# Designing a helical minibinder against a hemerythrin-like protein

The starting design is a 71-residue minibinder with three helices, and the model finds no definite way to seat it on its target, a hemerythrin-like domain-containing protein from Gammaproteobacteria. All structures and effects on binding described here come from prediction, and none from a laboratory experiment.

Target sequence: MWDPFLDLGIESIDKQHRRIVDFINDLHEAHTSHNRLSVARTLDDLVDYTVTHFAFEEQLMKAAKYPLYDEHIKNHASFTAHIYQYKQRYEAGEDIVLPLISKLKLWLIHHIDVEDRKYIPYVNKNTTQSWIQTALTQFWKLTS

Starting binder: QSISFEQLAFLAFYFFTASSEEDSDKFPEELAALEKIIEAMLKNPGKYSPDEIRFLRRMLSSLRRRRRRRQ

In silico complex, binder last:
Amino acid sequence: MWDPFLDLGIESIDKQHRRIVDFINDLHEAHTSHNRLSVARTLDDLVDYTVTHFAFEEQLMKAAKYPLYDEHIKNHASFTAHIYQYKQRYEAGEDIVLPLISKLKLWLIHHIDVEDRKYIPYVNKNTTQSWIQTALTQFWKLTS
Amino acid sequence: QSISFEQLAFLAFYFFTASSEEDSDKFPEELAALEKIIEAMLKNPGKYSPDEIRFLRRMLSSLRRRRRRRQ
């Protein structure tokens, strides 16, 4: 369930945060349906999306010379390590889906409202689109 | 001449997550090309930090898993 209060004002970041919430809800639905394959697939997709989201934020903060960059990436690394631990426990057959969902929701709300909100004033919204366009241009040059 | 790690992170985001309203299966050729780019980057691991190598390996594993889903 998305709370508009969590919108930070950067469209790409806000969409990414909403998508993570969608993955968390999908994970819960897969679990309550007792579909173990669907849980595993959704968990893989959630982890992949979250790690990619962190990499994107870290590049924005680095380019913006955000003063608390080092602290922020340590928070990302710590959360990533925890998600992987839960994924490994799930693969080993442990019943961890509901505890994981609870931790994800609490962490995500705190991360967005407290940690991400601090870097937003440093990021130039127009420059972010330019970096993506530059990367796409280089990609198509290399693959044409 | 080559894609930097910063550019790779933006490309992974674009093709894998943010530009698609649906799942990433919309860009199978682009994802396959990205997989090959990451493989080439990992042949020269000394150019990257340990954190960057870890991301590259995680992304490669994810792209391979998604490709197998399409088979």

Each candidate is built on, and compared with, the best design so far, which I call the parent sequence. Changes always refer to the binder.

## Helix 1

The first candidate carries F5Q/E6S, removing an aromatic ring and a negative charge early in helix 1, where no contacts can yet be assigned. Predicted binding is down against the parent sequence. The candidate also lacks a reliable pose, so there is no structural explanation to offer.

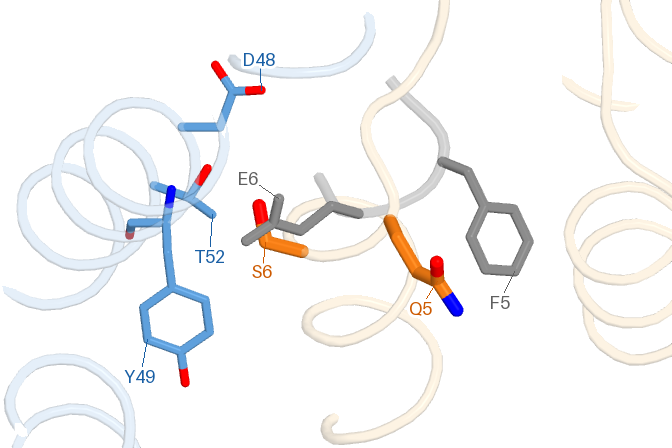
F5Q/E6S near target Asp48, Tyr49 and Thr52, with old side chains gray, new ones orange and target residues blue. Throughout, dashed lines are the polar contacts of just the one model drawn; the text follows the consensus of the predictions, so the two can differ.

T17V swaps a hydroxyl for a methyl farther along the same unplaced helix. Following this change, the target is predicted to be bound less well. The placement remains uncertain, and the starting design stays.

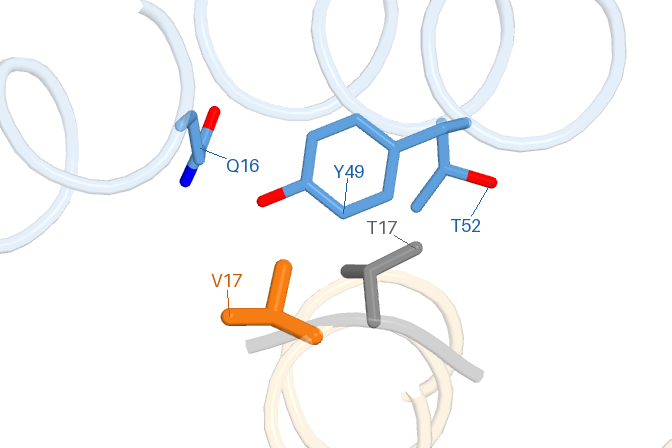
T17V with target Gln16, Tyr49 and Thr52.

Next, A9V enlarges a small helix 1 residue, again with no known partner. This variant is predicted to bind far better, and it becomes the parent sequence. A credible pose now appears, with binder Val9 against target Ala55, Phe56 and Gln59. The branched side chain probably fills space that alanine leaves open, helping to settle the helix.

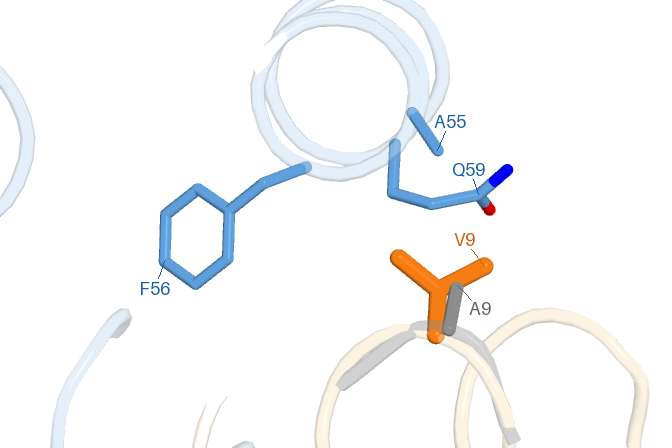
A9V with target Ala55, Phe56 and Gln59.

Now consider I3L/F5D/V9I/F16L. Binder Ile3, in the leading loop, rests on target Gln138 and Leu142. In helix 1, Phe5 meets target Gln59, Val9 its newfound patch, and Phe16 target Asp48. Predicted binding is greatly diminished, and the pose dissolves. Reshaping so much packing at once may be too disruptive, but no single change can be blamed.

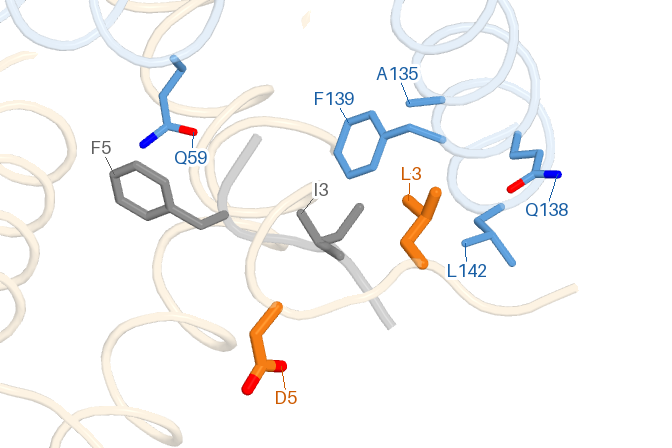
I3L and F5D with target Gln59, Gln138, Phe139 and Leu142.

S20R lengthens the residue at the end of helix 1, where serine only grazes target Arg19 and Phe23. Predicted binding is up, and the change is kept. Binder Arg20 lies against target Phe23 and Asp45 and forms a salt bridge with the latter. Its reach and positive charge plausibly engage an acid that serine cannot.

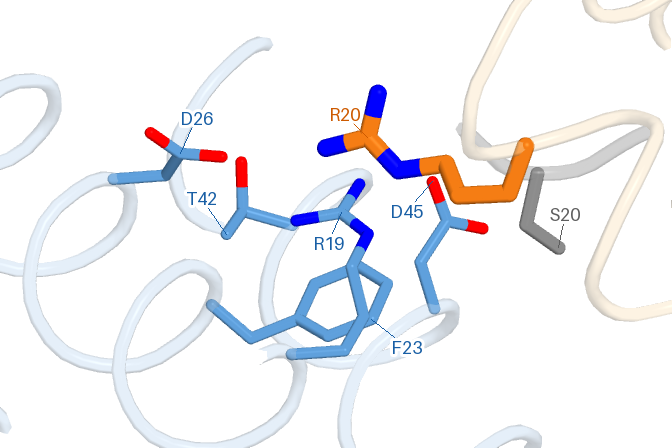
S20R with target Arg19, Phe23 and Asp45.

## The surface around target Phe139

F15I replaces a helix 1 ring that sits on target Leu136, Phe139 and Trp140. After this change, the target is expected to be bound far less well. Binder Ile15 merely brushes target Phe139, and binder Leu11 leaves target Leu136. Binder Arg20 loses its bridge to target Asp45, while Arg66 pairs with target Asp45 and Asp48. In this background, the smaller side chain seems to leave the hydrophobic patch underfilled.

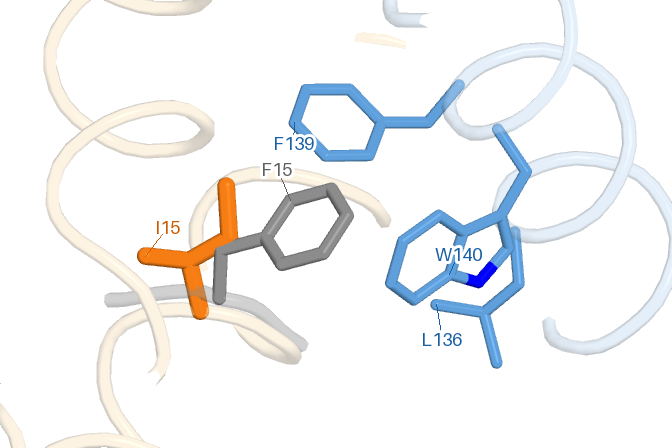
F15I with target Leu136, Phe139 and Trp140.

One turn earlier, L11V shortens a leucine lying on target Ala135, Leu136 and Phe139. The prediction for this variant is weaker binding. Valine keeps those neighbours and binder Phe10 gains target Ala135, but binder Arg20 again parts from target Asp45. A shorter, less helix-friendly residue may subtly alter how the helix sits.

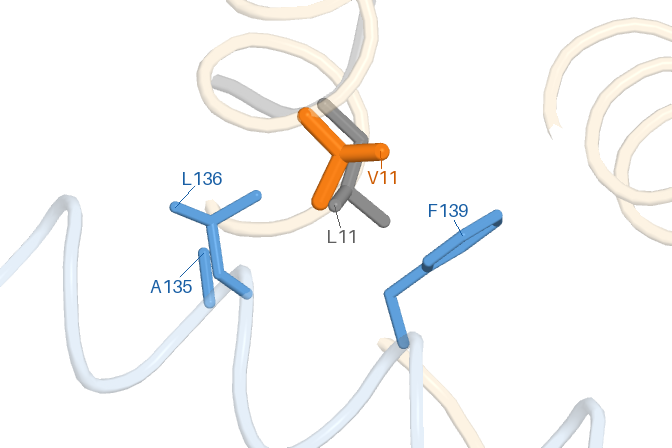
L11V with target Ala135, Leu136 and Phe139.

In helix 2, E30Y puts a ring where glutamate leans on target Phe139 and Trp140. Modelled binding is diminished. Tyrosine touches the same residues, while binder Arg66 takes over from Arg20 at target Asp45. An aromatic partner looks natural here, but its bulk apparently brings no useful new packing.

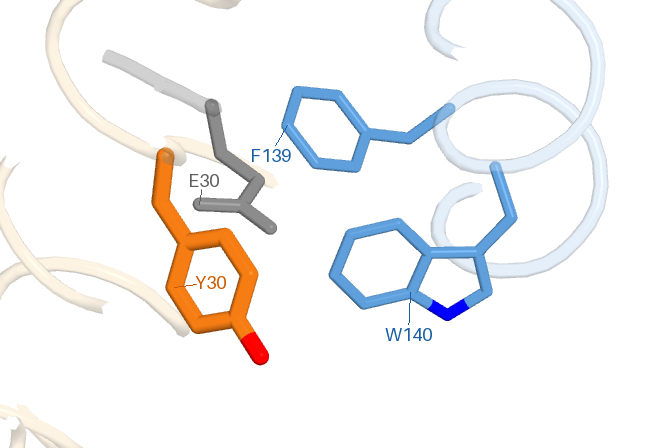
E30Y with target Phe139 and Trp140.

## The central face and the periphery

V9T/F13S/A33V/R70Y spans all three helices. Binder Val9 contacts target Ala55, Phe56 and Gln59, and Phe13 covers target Gln16, Tyr49, Thr52 and Phe56. Binder Ala33 touches target Phe139, while Arg70 has no lasting partner. Predicted binding is up, and the whole set is carried forward.

Binder Thr9 retains only target Gln59, Ser13 settles on target Ala55 and Phe56, Val33 adds target Thr143, and Tyr70 stays free. Elsewhere, binder Glu6 trades target Gln59 for a salt bridge with Lys62, and binder Tyr14 reaches target Phe56. Removing the large ring may let helix 1 reseat, though the credit cannot be divided from this candidate.

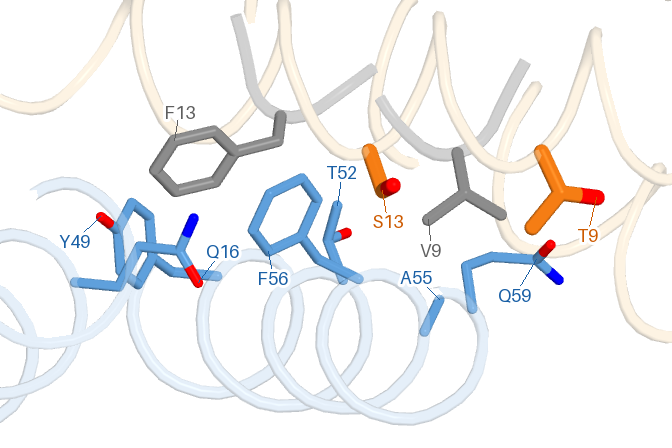
V9T and F13S with target Gln16, Tyr49, Thr52, Ala55, Phe56 and Gln59.

E21L alters the loop after helix 1, where glutamate forms a salt bridge with target Lys15. With leucine there, the target is predicted to be bound far more weakly, and no dependable pose survives. Leucine cannot pair with lysine, which suggests that this bridge helps fix the binder's position.

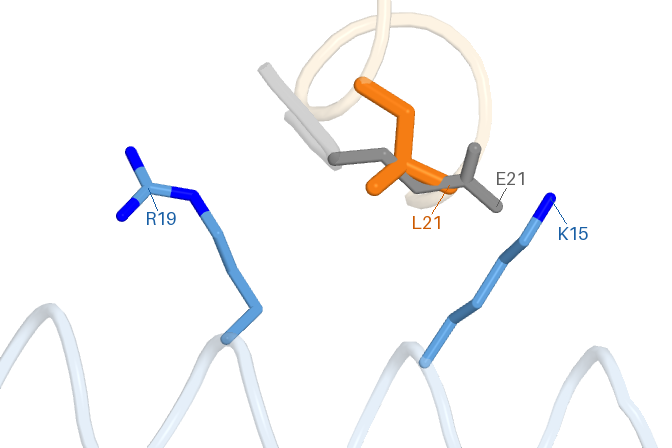
E21L, overlaid on the parent pose, with target Lys15 and Arg19.

E35R reverses the charge of a helix 2 residue that makes no persistent contact with the target. This variant comes out much worse in predicted binding. Arg35 finds no partner either. In helix 3, binder Arg58 gains target Val51, while Arg65 loses its packing on target Asp44 and Asp48. An indirect effect on the binder's fold or charge balance is possible, but the contacts do not explain so large a drop.

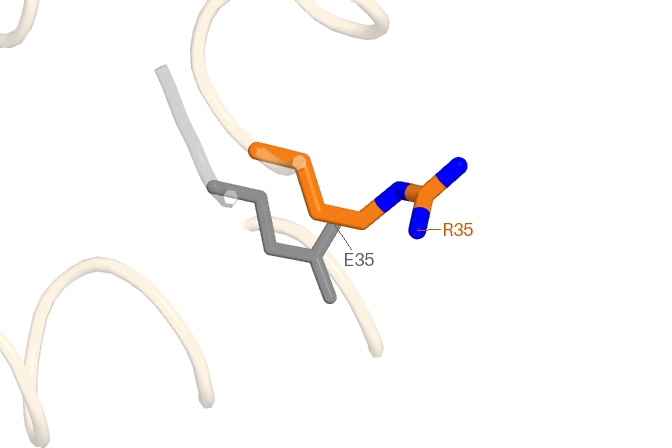
E35R, with no target residue near enough to draw.

## Helix 3 and the hydrophobic patch

Here we examine F15I/R58H. Binder Phe15 now lies on target Leu136 and Phe139, and Arg58, in helix 3, only skims target Thr80 and Tyr84. Predicted binding is enhanced, and both changes enter the parent sequence.

Binder His58 nestles against target Asp48 and Val51 and hydrogen-bonds to Thr52, while binder Ile15 keeps target Leu136. Binder Ser13 gains target Thr52, and Glu30 gains a hydrogen bond to target Trp140. The compact, polar histidine looks well matched to its site. Yet it is never tested alone, and the background has changed since F15I was first tried, so either could explain why isoleucine is now tolerated.

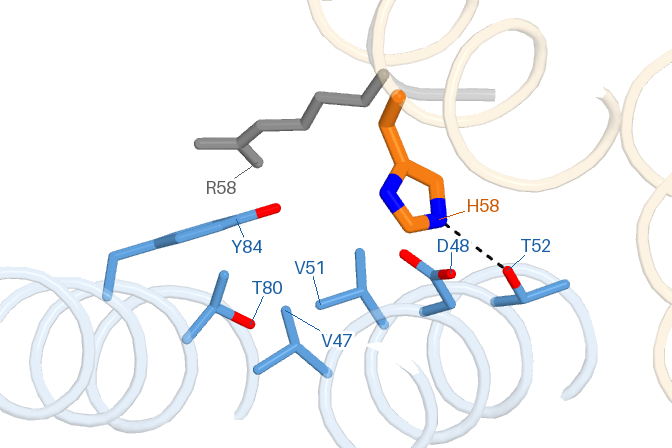
R58H with target Asp48, Val51, Thr52, Thr80 and Tyr84.

E30Y is then tried in this background, where the glutamate rests on target Phe139 and Trp140 and hydrogen-bonds to the latter. Predicted binding is down. Tyrosine extends to target Thr143 but gives up the hydrogen bond, and the binder shifts. Its Phe5 and Glu6 move onto target Gln59, and the bridge to target Lys62 breaks. Both attempts suggest that the ring disturbs the wider fit.

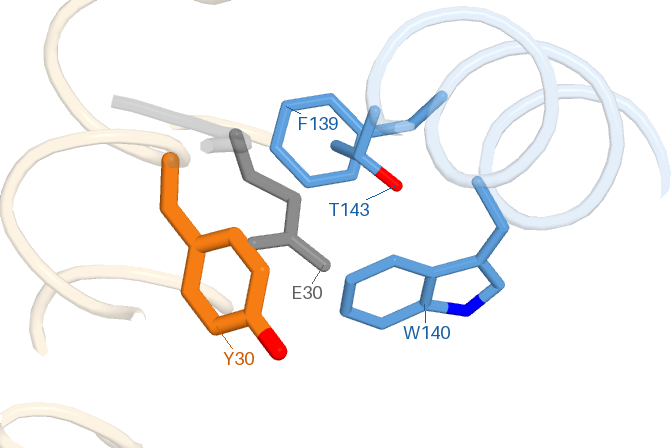
E30Y with target Phe139, Trp140 and Thr143.

E30Y/R66K combines the same replacement with a change in helix 3, where Arg66 currently has no stable partner. Following these changes, the target is expected to be bound less well than by the parent sequence. Binder Lys66 forms salt bridges with target Asp45 and Asp48, but the pose shifts as before, and the links to target Trp140 by hydrogen bond and Lys62 by charge are lost. The new ion pairs apparently cannot compensate.

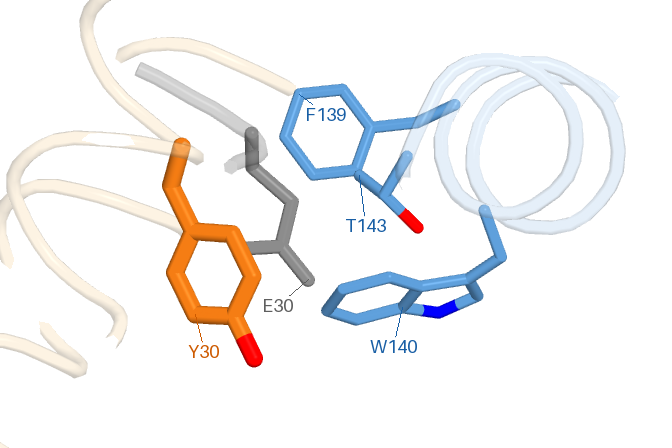
E30Y, from the E30Y/R66K candidate, with target Phe139, Trp140 and Thr143.

## The edges near target Gln59 and Trp140

T9V returns valine to the helix 1 position where threonine touches target Gln59. The model expects this variant to bind less well. Valine regains target Ala55 and Phe56, but binder Glu6 loses its bridge to target Lys62, Leu11 leaves target Leu136, and Ser13 leaves target Thr52. So although valine beats alanine in the starting design, threonine is preferred here, perhaps because a similar shape with a hydroxyl better suits the reseated helix.

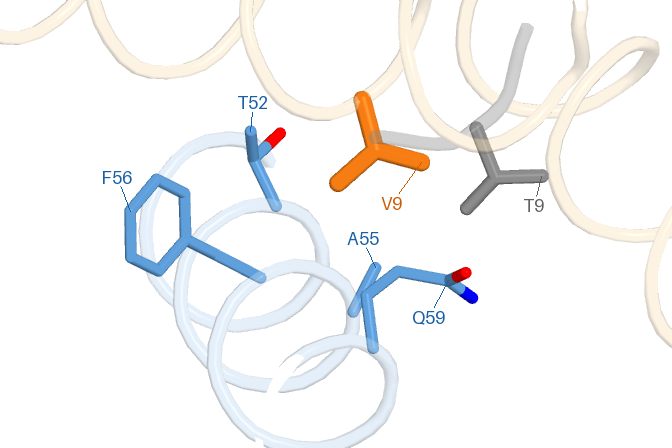
T9V with target Thr52, Ala55, Phe56 and Gln59.

Next we look at E6S, which replaces the glutamate that lies against target Lys62 and pairs with its charge. Computed binding is diminished. Binder Ser6 hydrogen-bonds to target Gln59 and touches Trp131, but the pose moves, taking binder Phe10 off target Gln59 and Leu60, and Ile3 off target Leu142. The salt bridge probably holds this end of the helix in register.

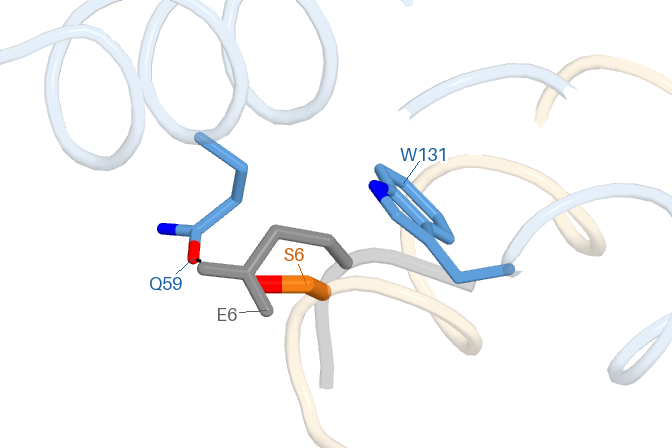
E6S with target Gln59 and Trp131.

E29K reverses a charge in helix 2, at a residue with no regular contact with the target. Predicted binding is essentially flat, and the parent sequence stays. Lysine finds no steady partner either, consistent with a tolerant, exposed position.

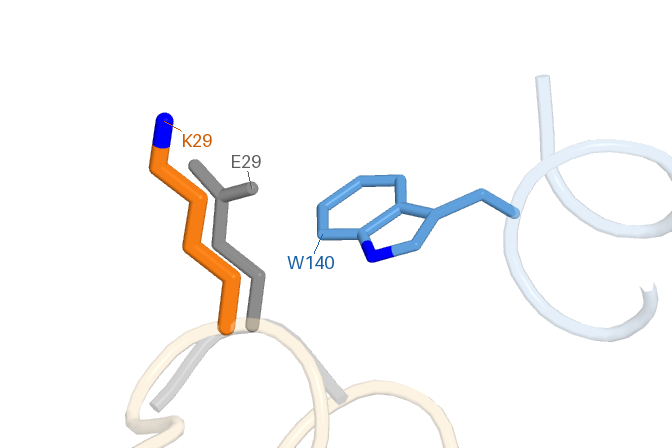
E29K with target Trp140.

E6S/E29K joins the previous two changes, replacing both the partner of target Lys62 and the unengaged glutamate. With this pair, the target is predicted to be bound more weakly. The binder shifts much as it does with E6S alone, although its Lys29 now hydrogen-bonds to the backbone of target Thr143. Since E29K is neutral by itself, the loss most likely comes from position 6.

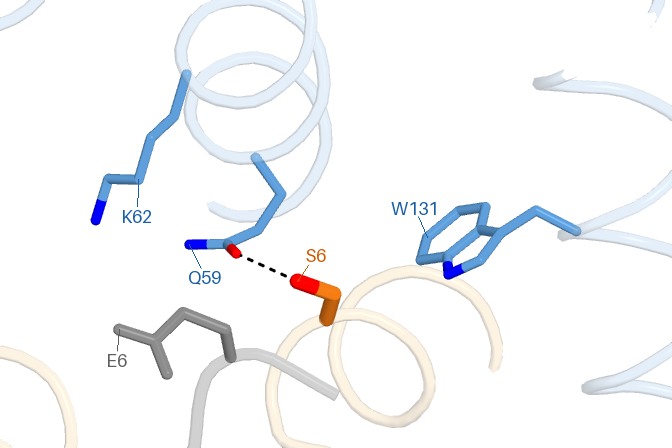
E6S, from the E6S/E29K candidate, with target Gln59, Lys62 and Trp131.

## The loop and its neighbouring helices

E21Q/F27E/E30L/F55S involves several contact sites. In the loop, binder Glu21 pairs with target Lys15 and Phe27 rests on target Leu136. Binder Glu30 meets target Phe139 and Trp140, and Phe55, in helix 3, touches target Ala55. This variant is predicted to bind far worse and has no trustworthy pose. Charge pairing, hydrogen bonding and aromatic packing are all stripped back together, so the cause cannot be isolated, though the result echoes E21L.

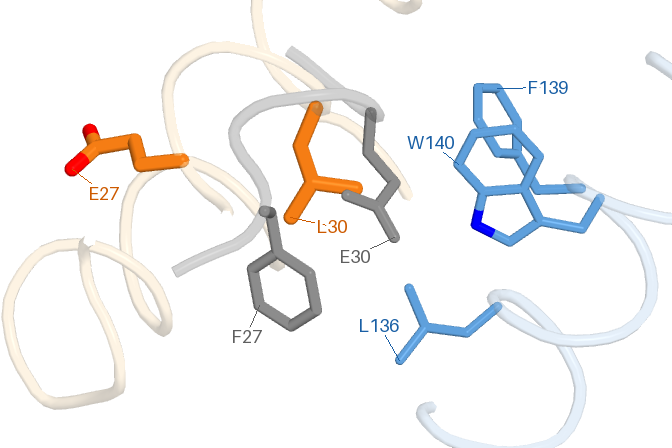
F27E and E30L, overlaid on the parent pose, with target Leu136, Phe139 and Trp140.

## The complete interface

The best design is the F15I/R58H candidate, which differs from the start by A9T/F13S/F15I/S20R/A33V/R58H/R70Y. It has a confidently modelled interface and is predicted to bind far better than the starting design.

Final binder: QSISFEQLTFLASYIFTASREEDSDKFPEELAVLEKIIEAMLKNPGKYSPDEIRFLRHMLSSLRRRRRRYQ

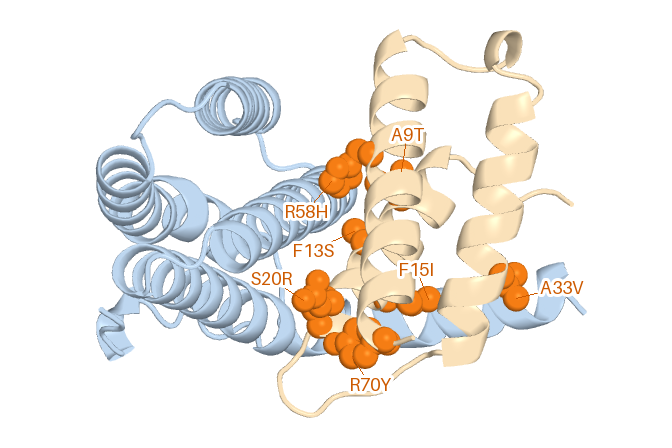
The final complex, with the target pale blue, the binder pale orange and side chains that differ from the start as orange spheres.

The predictions favor a hydrophobic centre carried by helix 1. Binder Phe10 and Tyr14 cover target Phe56 and Ile132, while Leu11, Ile15 and Phe27 meet target Leu136, and Val33, Leu34 and Ile37 gather on target Phe139. Leucine is preferred to valine at binder position 11, and a modest, branched threonine suits position 9. Serine at 13, isoleucine at 15 and histidine at 58, which hydrogen-bonds to target Thr52, are supported only in combination with other changes.

Around that centre, the predictions favor complementary charges: binder Glu6 for target Lys62, Glu21 for target Lys15, and Arg20 for target Asp45. Binder Arg65 and Arg69 also pair with the acidic patch of target Asp44, Asp45 and Asp48, though neither is varied. At binder position 30, glutamate is preferred to tyrosine beside target Trp140.

The changes to avoid, by these predictions, are removing the acids at binder positions 6 and 21, reversing the charge at 35 despite its lack of contacts, and adding local packing that pulls the rest of the binder out of register.